# Varying a minibinder against an ABC transporter domain

Our starting design was a 92-residue minibinder that laid one of its strands alongside a strand of its target, a bacterial ABC transporter domain-containing protein. Nothing here was measured: every structure and every effect on binding was a computational prediction.

The target: MIEVNDLHKSFGKVKVLNGIHLEYHPGKIYGLVGENGAGKTTLFNCIMGIYDYTGSITKSKTLKTGYLSASSFFYSQITGLEHLEFCMKAKGLPVNTPTIQHLNEIFQLPLDRYAAEYSTGMKKKLGFMALLLQDNDVFILDEPFNGVDLKGCILMKRLIRQLKAKEKTVIISSHLIASLREICDIIHYLNEGVIYKEYHEETTEEIEEDILCNTKS

The starting binder: MKTADAVIEVNGVAQEFTFPAKDEEDVKRRLEAPRGVLFPLDDQEWFVPAGPNGRPTAERIKLSENESLFVVREADNPDEVIATVRVRLSDD

Modelled complex:
């Protein structure tokens, strides 16, 4: 479980997070929707300890968290395979080439090529594969479907549902509600630095209508 | 010694580490190690790549009194970011 209480984050005079309250529990898929610049990545960076903040974020010290950032910098001298091996070692796991090859039967990435040469969608797939190989308890996925082809999105969503079935926690950001509605149990709308509302069973259209009618204040 | 809570990002994937460090200069020195940096964590090792020449540089950007961002680059190619490392130091 990750618990966020009264979380504030500013950059100079610009207030980005203005009192966030959230709980993330095992066995659920959470969506975080909001406009670009609404603070989604800032929230994730606070949860990951990348940014300082006021308020509190509580999680077990034994909780393994994997973070697929929206950042697109890629080191030009590392292959897809080397990146996956590095990510396994980063979590104290032995490198297991048969396991990597088996997982790559799903995504079919050219692991012997430099990862910097991958398309945006291929880079997202590589990062997701890295998180799957790392034995994480929590998966924070910042805009994971952006640039990913239809087949890749279908396969990623299937694997995310399997993570939920294994009692993992999955947190997915997007600026598109439809991208999240299909797979998320709970969707949080981040607006003007606060969680405006929590949606459970509402359709994409109902959420869109609620946002249009009740926000901008 | 202080406690360093670090988040290291390589190719869009971030890893959390906690380790003892004297100060930010101690952290910088580790990140500039030849052949990459190994962080021994509970009898395990993990690896930040250093590039083909094994000579990274770490530019420190101070974010607050106890928080810094390090941008790790190839020494011979400053446009090539290898990793970013955010470190928060706290007293122990």
């Amino acid at each position: 479980m990750i618990e966020v209480n009264d979380l504030h984050k500013s950059f100079g005079k610009v207030k980005v997070l203005n009192g966030i309250h959230l709980e993330y529990h095992p066995g659920k898929i959470y969506g975080l929707v909001g406009e670009n610049g609404a603070g989604k990545t800032t929230l994730f960076n606070c949860i990951m300890g990348i940014y300082d903040y006021t308020g509190s974020i509580t999680k077990s010290k034994t909780l393994k968290t994997g973070y697929l950032s929206a950042s697109s910098f890629f080191y030009s001298q590392i292959t897809g395979l080397e990146h996956l091996e590095f990510c396994m070692k980063a979590k104290g796991l032995p490198v297991n080439t048969p396991t990597i090859q088996h997982l790559n039967e799903i995504f079919q990435l050219p692991l012997d090529r430099y990862a910097a040469e991958y398309s945006t969608g291929m880079k997202k797939k590589l990062g997701f594969m890295a998180l799957l190989l790392q034995d994480n308890d929590v998966f924070i996925l910042d805009e994971p479907f952006n640039g990913v082809d239809l087949k890749g999105c279908i396969l990623m969503k299937r694997l995310i549902r399997q993570l939920k079935a294994k009692e993992k926690t999955v947190i997915i950001s997007s600026h598109l509600i439809a991208s999240l509605r299909e797979i998320c149990d709970i969707i949080h709308y981040l607006n003007e630095g606060v969680i405006y509302k929590e949606y459970h069973e509402e359709t994409t259209e109902e959420i869109e209508e609620d946002i249009l009618c009740n926000t901008k204040s | 010694m202080k406690t360093a809570d670090a988040v290291i990002e390589v190719n869009g994937v971030a890893q959390e580490f906690t380790f003892p460090a004297k100060d930010e200069e101690d952290v910088k020195r580790r990140l500039e190690a030849p052949r990459g940096v190994l962080f021994p964590l509970d009898d395990q090792e993990w690896f930040v790549p250093a590039g083909p020449n094994g000579r990274p540089t770490a530019e420190r950007i101070k974010l607050s009194e106890n928080e810094s961002l390090f941008v790790v680059r190839e020494a011979d190619n400053p446009d090539e970011v290898i990793a970013t490392v955010r470190v928060r130091l706290s007293d122990d």

The binder's first two strands formed a hairpin, with G12 and A14 hydrogen-bonded to the backbone of target S69 and Y67. Binder V10 and V13 rested against target helices, while residues later in the chain met the rings of target F73 and Y75. Each round started from the best design so far, which I'll call the baseline, and was compared with it.

## Round 1: E67D

E67D probably improved binding, according to the prediction. On the binder's fourth strand, E67 had pressed against target D52, putting two negative charges together. The shorter aspartate made no lasting target contact, so it plausibly eased the repulsion, although contacts shifted elsewhere too. This variant became the baseline.

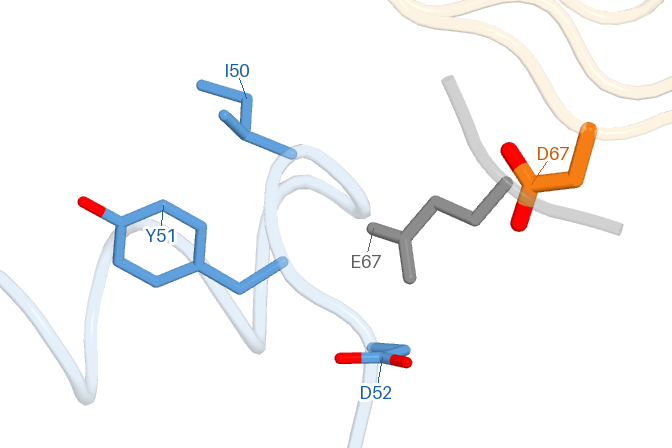
E67D near target I50, Y51 and D52, with the old side chain in gray, the new one in orange and target residues in blue. These views use one predicted model apiece and draw its polar contacts as dashes; only those that persist from model to model count as bonds in the text.

## Round 2: G12Y and A14I

Together, G12Y and A14I were predicted to make the design bind much worse. Binder G12, in the hairpin turn, and A14, on the second strand, had supplied the backbone pairing with target S69 and Y67. Afterwards, the binder could not be placed reliably. Larger side chains may have kept the backbones apart, but we can't assign that to either mutation alone. Neither was kept.

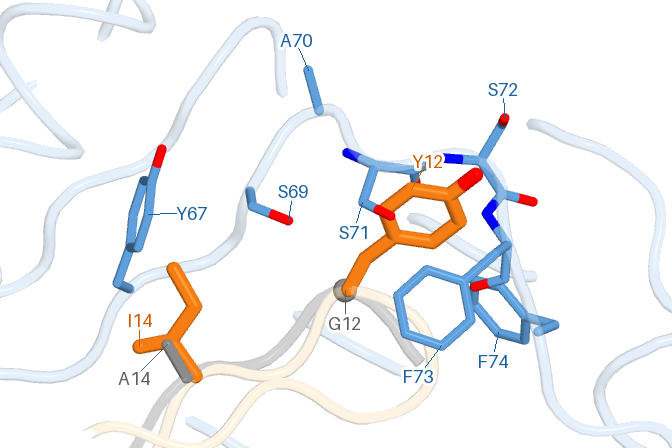
G12Y and A14I overlaid on the earlier pose, beside target Y67 and S69 through F74.

## Round 3: V10Y and E16Y

V10Y with E16Y left the binder's modelled hold far looser than the baseline's. On the first strand, V10 had leaned on target F86; on the second, E16 had touched target M48 and formed a salt bridge with K59. No trustworthy arrangement emerged for the variant. Added bulk, lost charge or both could have been responsible, and the baseline stood.

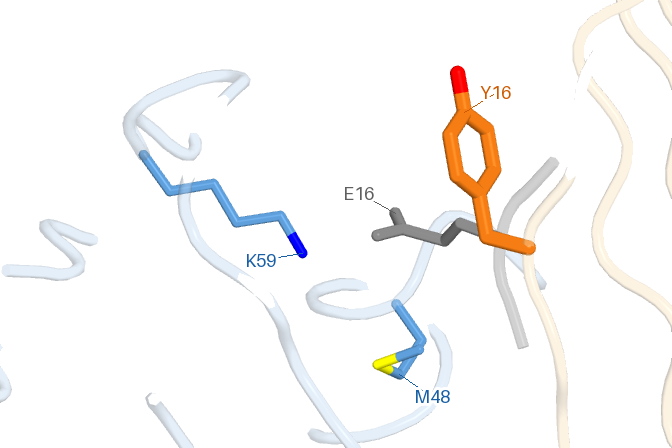
E16Y overlaid on the earlier pose, with target M48 and K59.

## Round 4: V7M

The computed effect of V7M on binding was negative. V7, on the binder's first strand, had rested against target I50, and methionine reached both I50 and M48. Notice that touching more did not help. A flexible chain costs more to hold still, and methionine suits a strand less well than valine does, either of which might explain the result. Binder D67 also came close to the like charge of target D52. Valine stayed.

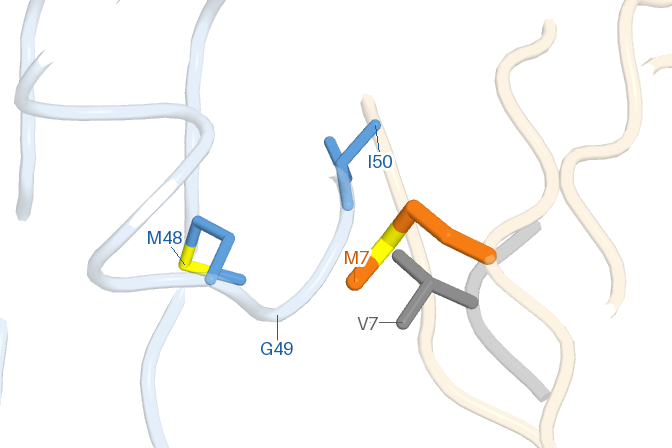
V7M beside target M48, G49 and I50.

## Round 5: Q15S

The model said Q15S greatly strengthened the interface. On the binder's second strand, Q15 had lain against target A90 and K91 while hydrogen-bonding to Q134. Serine kept a bond to Q134 without that packing. Elsewhere, binder I8 gained contact with target F86 and binder V48 with target Y75, though binder F17 drew back from target A90 and D67 sat near target D52's charge.

My reading is that a smaller polar group let the hairpin settle more comfortably against the target helix. Q15S joined E67D in the baseline.

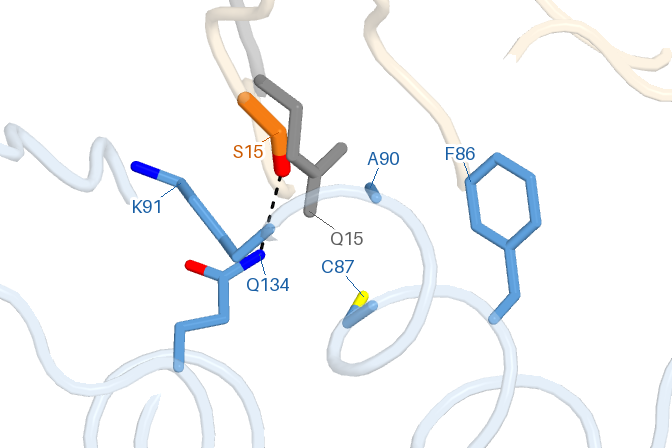
Q15S among target F86, C87, A90, K91 and Q134.

## Round 6: F17V and V81Y

The change was F17V with V81Y, and the predicted hold was tighter. On the second strand, F17 had only grazed target A90, whereas valine nestled against it. In a binder loop, position 81 met target F73 both before and after, now offering a ring to a ring. Binder R35 also gained a salt bridge to target E82, and binder P49 met target I78 and F86, while binder F39 and F47 lost contacts.

Either mutation could have carried the gain. Both went into the baseline.

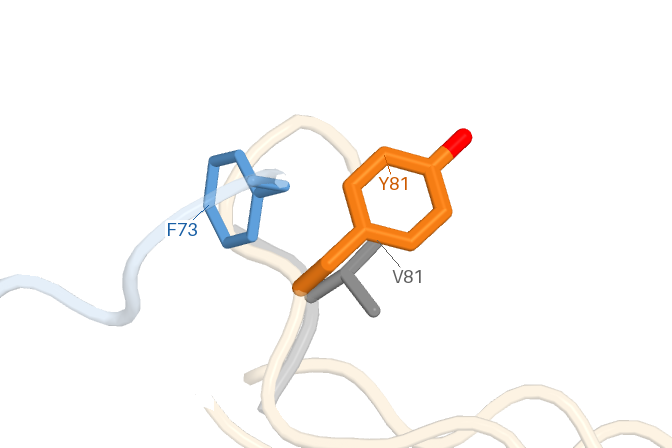
V81Y beside target F73.

## Round 7: V7Q

V7Q probably impaired binding severely, judging by the model. In the baseline, binder V7 now sat against target M48 and I50. With glutamine, the binder adopted a different pose, in which this position met target Y75 instead. A polar amide was presumably a poor partner for the original hydrophobic patch. The mutation was dropped.

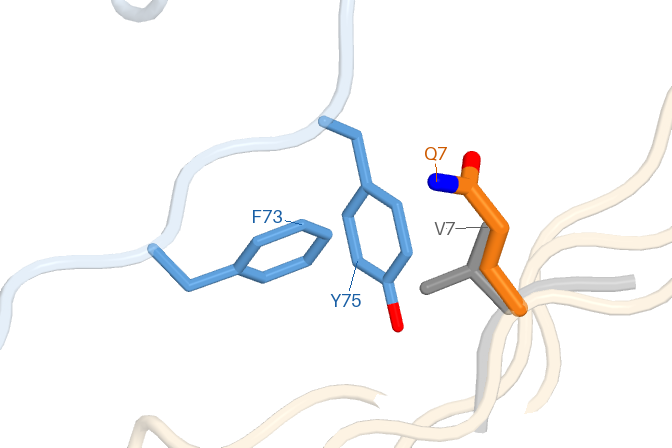
V7Q with target F73 and Y75, the old binder overlaid on the new pose.

## Round 8: I82Y

I82Y made for a much worse binder in the prediction. On the fifth strand, isoleucine and tyrosine both contacted target Y75. The losses lay elsewhere: binder V13 left target A130, binder V17 left target A90, and binder R35 lost its bridge to target E82. Perhaps the larger ring nudged the binder out of its seat. The baseline kept I82.

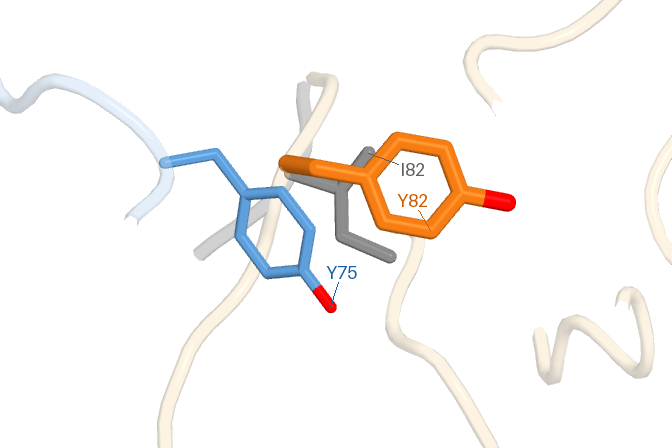
I82Y beside target Y75.

## Round 9: V7M

V7M, tried on the updated baseline, left the expected hold far looser. Binder V7 had contacted target M48 and I50, but this time the methionine variant had no dependable placement. The direction matched round 4 and the penalty was larger. Possibly, with valine already reaching both partners, there was less room for a longer chain. It was again discarded.

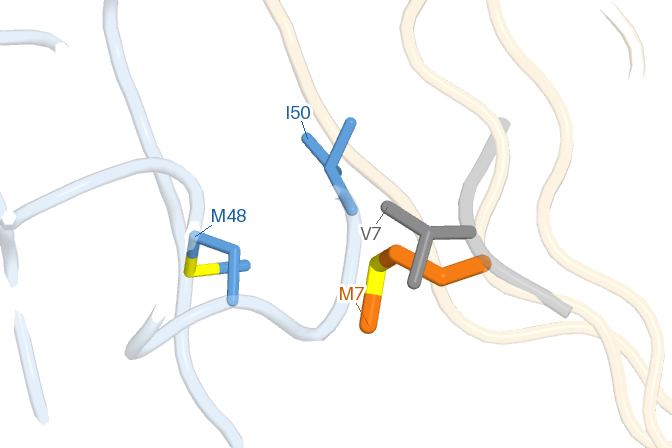
V7M with target M48 and I50.

## Round 10: Y81W and I82W

The predicted effect of Y81W with I82W was strongly negative. Binder W81 still met target F73, and W82 reached target F86 as well as Y75. However, binder P49 traded target F86 for Y75, and the bridge from binder R35 to target E82 disappeared. Crowding at position 82 would fit round 8, although this pair did not isolate it. Neither tryptophan was retained.

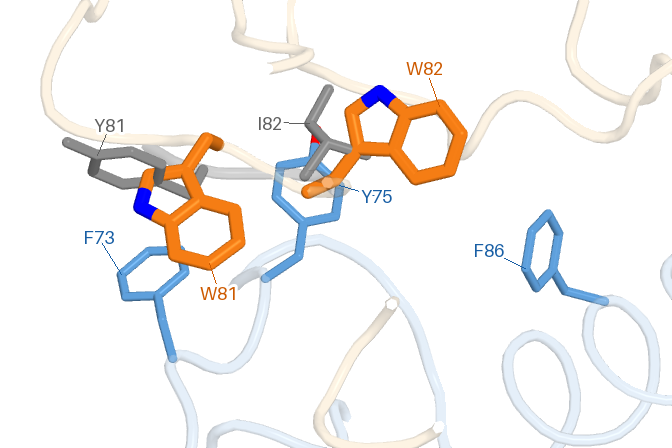
I82W and Y81W with target F73, Y75 and F86.

## Round 11: G12V

According to the model, G12V sharply weakened the interface. The backbone of binder G12 had hydrogen-bonded to target S69 and S72; with valine, no convincing complex was found. Glycine can adopt turn geometries that a branched residue resists, and it allows a very close approach. Either property could account for both this result and round 2. Glycine remained.

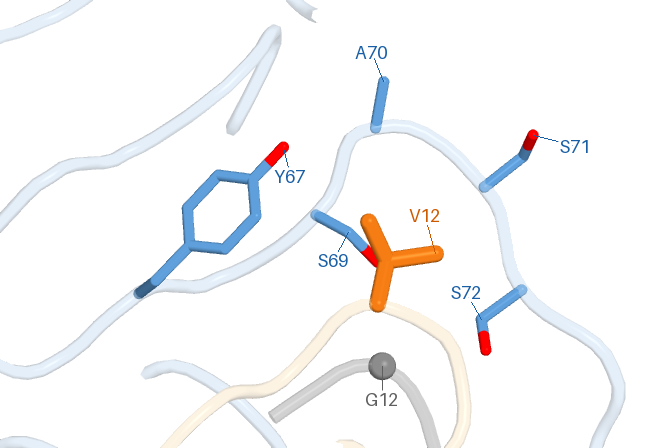
G12V overlaid on the earlier pose, near target Y67 and S69 through S72.

## Round 12: E16T

Next came E16T, and the computed hold was much looser. Binder E16 had contacted target M48, paired with the positive charge of K59 and hydrogen-bonded to the backbone of T65. The variant's position on the target was uncertain. Threonine is short and neutral, and since round 3's tyrosine also lacked the charge, I'd infer that the long acidic side chain mattered. The baseline was unchanged.

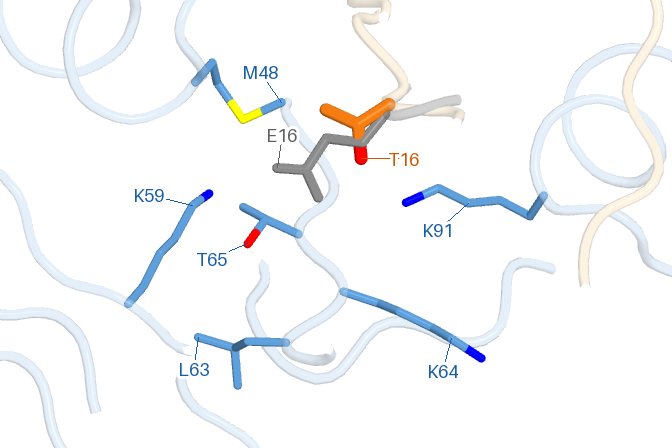
E16T overlaid on the earlier pose, with target residues including M48, K59 and T65.

## Round 13: V7L and D67H

V7L with D67H probably impaired binding a great deal, going by the prediction. Leucine kept valine's contacts with target M48 and I50. Histidine removed the like-charge pairing with target D52 but found no stable partner. Meanwhile, binder R86 and R35 lost their salt bridges to target D52 and E82, respectively, and binder P49 left target F86. Those losses may have outweighed any relief, though we can't say which mutation caused them. Both were set aside.

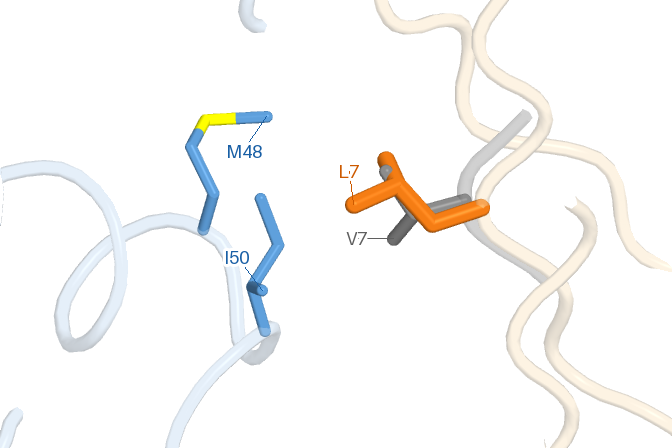
V7L beside target M48 and I50.

## Round 14: E80S

E80S was predicted to make the design bind worse. From a binder loop, E80 had lain against target Y75 and S76, hydrogen-bonding to both the side chain and backbone of S76. Serine only brushed these residues, apparently too short to make the same bonds. Among other shifts, binder R35 lost its bridge to target E82. Glutamate stayed.

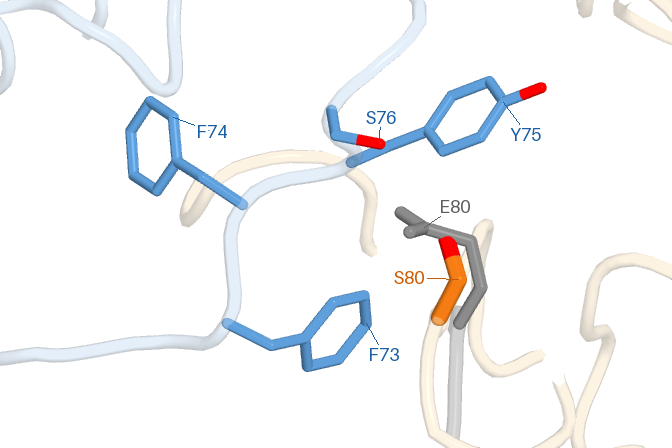
E80S beside target F73, F74, Y75 and S76.

## Round 15: E45A

E45A left the modelled hold looser than the baseline's. This binder loop position made only glancing contact with target K89, before and after, so the contacts don't explain the result. A longer-range attraction between glutamate and lysine is one possibility. The mutation was not kept.

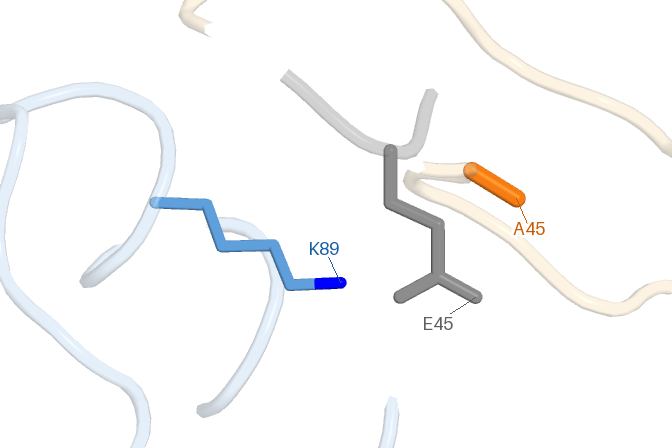
E45A near target K89.

## The design with E67D, Q15S, F17V and V81Y

The best design overall was the baseline from round 6. It carried these four mutations, had a confidently modelled interface and was predicted to bind far better than the start.

Its sequence: MKTADAVIEVNGVASEVTFPAKDEEDVKRRLEAPRGVLFPLDDQEWFVPAGPNGRPTAERIKLSENDSLFVVREADNPDEYIATVRVRLSDD

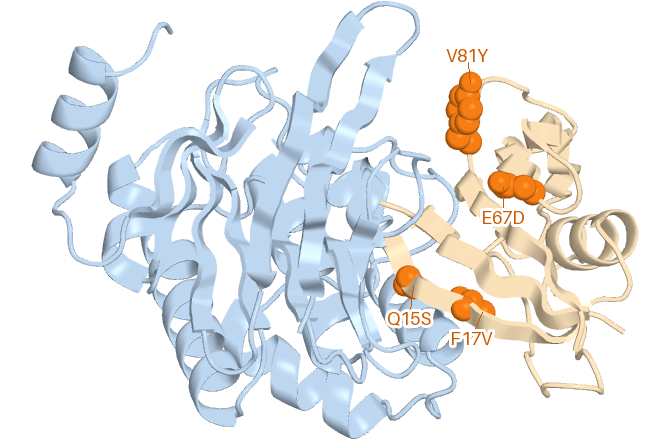
The whole final complex, with the target in pale blue, the binder in pale orange and side chains that differ from the start as orange spheres.

So what did this target want from a binder? The predictions favored a close-fitting hairpin, with glycine at binder position 12 and alanine retained at 14, pairing with the target backbone. Around it they favored compact side chains: valine at 7 against target M48 and I50, and serine at 15 bonding to target Q134. Valine at 17 and tyrosine at 81, facing target A90 and F73, were favored as a pair, and isoleucine was preferred at 82 against target Y75.

They also favored glutamate where it had a partner: binder E16 with target K59, binder E80 with target S76 and, less clearly, binder E45 near target K89. Beside the negative target D52, the shorter aspartate was preferred at binder position 67, with binder R86 and R88 supplying opposite charges. On these predictions, avoid side chains at 12, longer or polar replacements at 7, large rings at 82, and trimming the glutamates at 16, 45 and 80.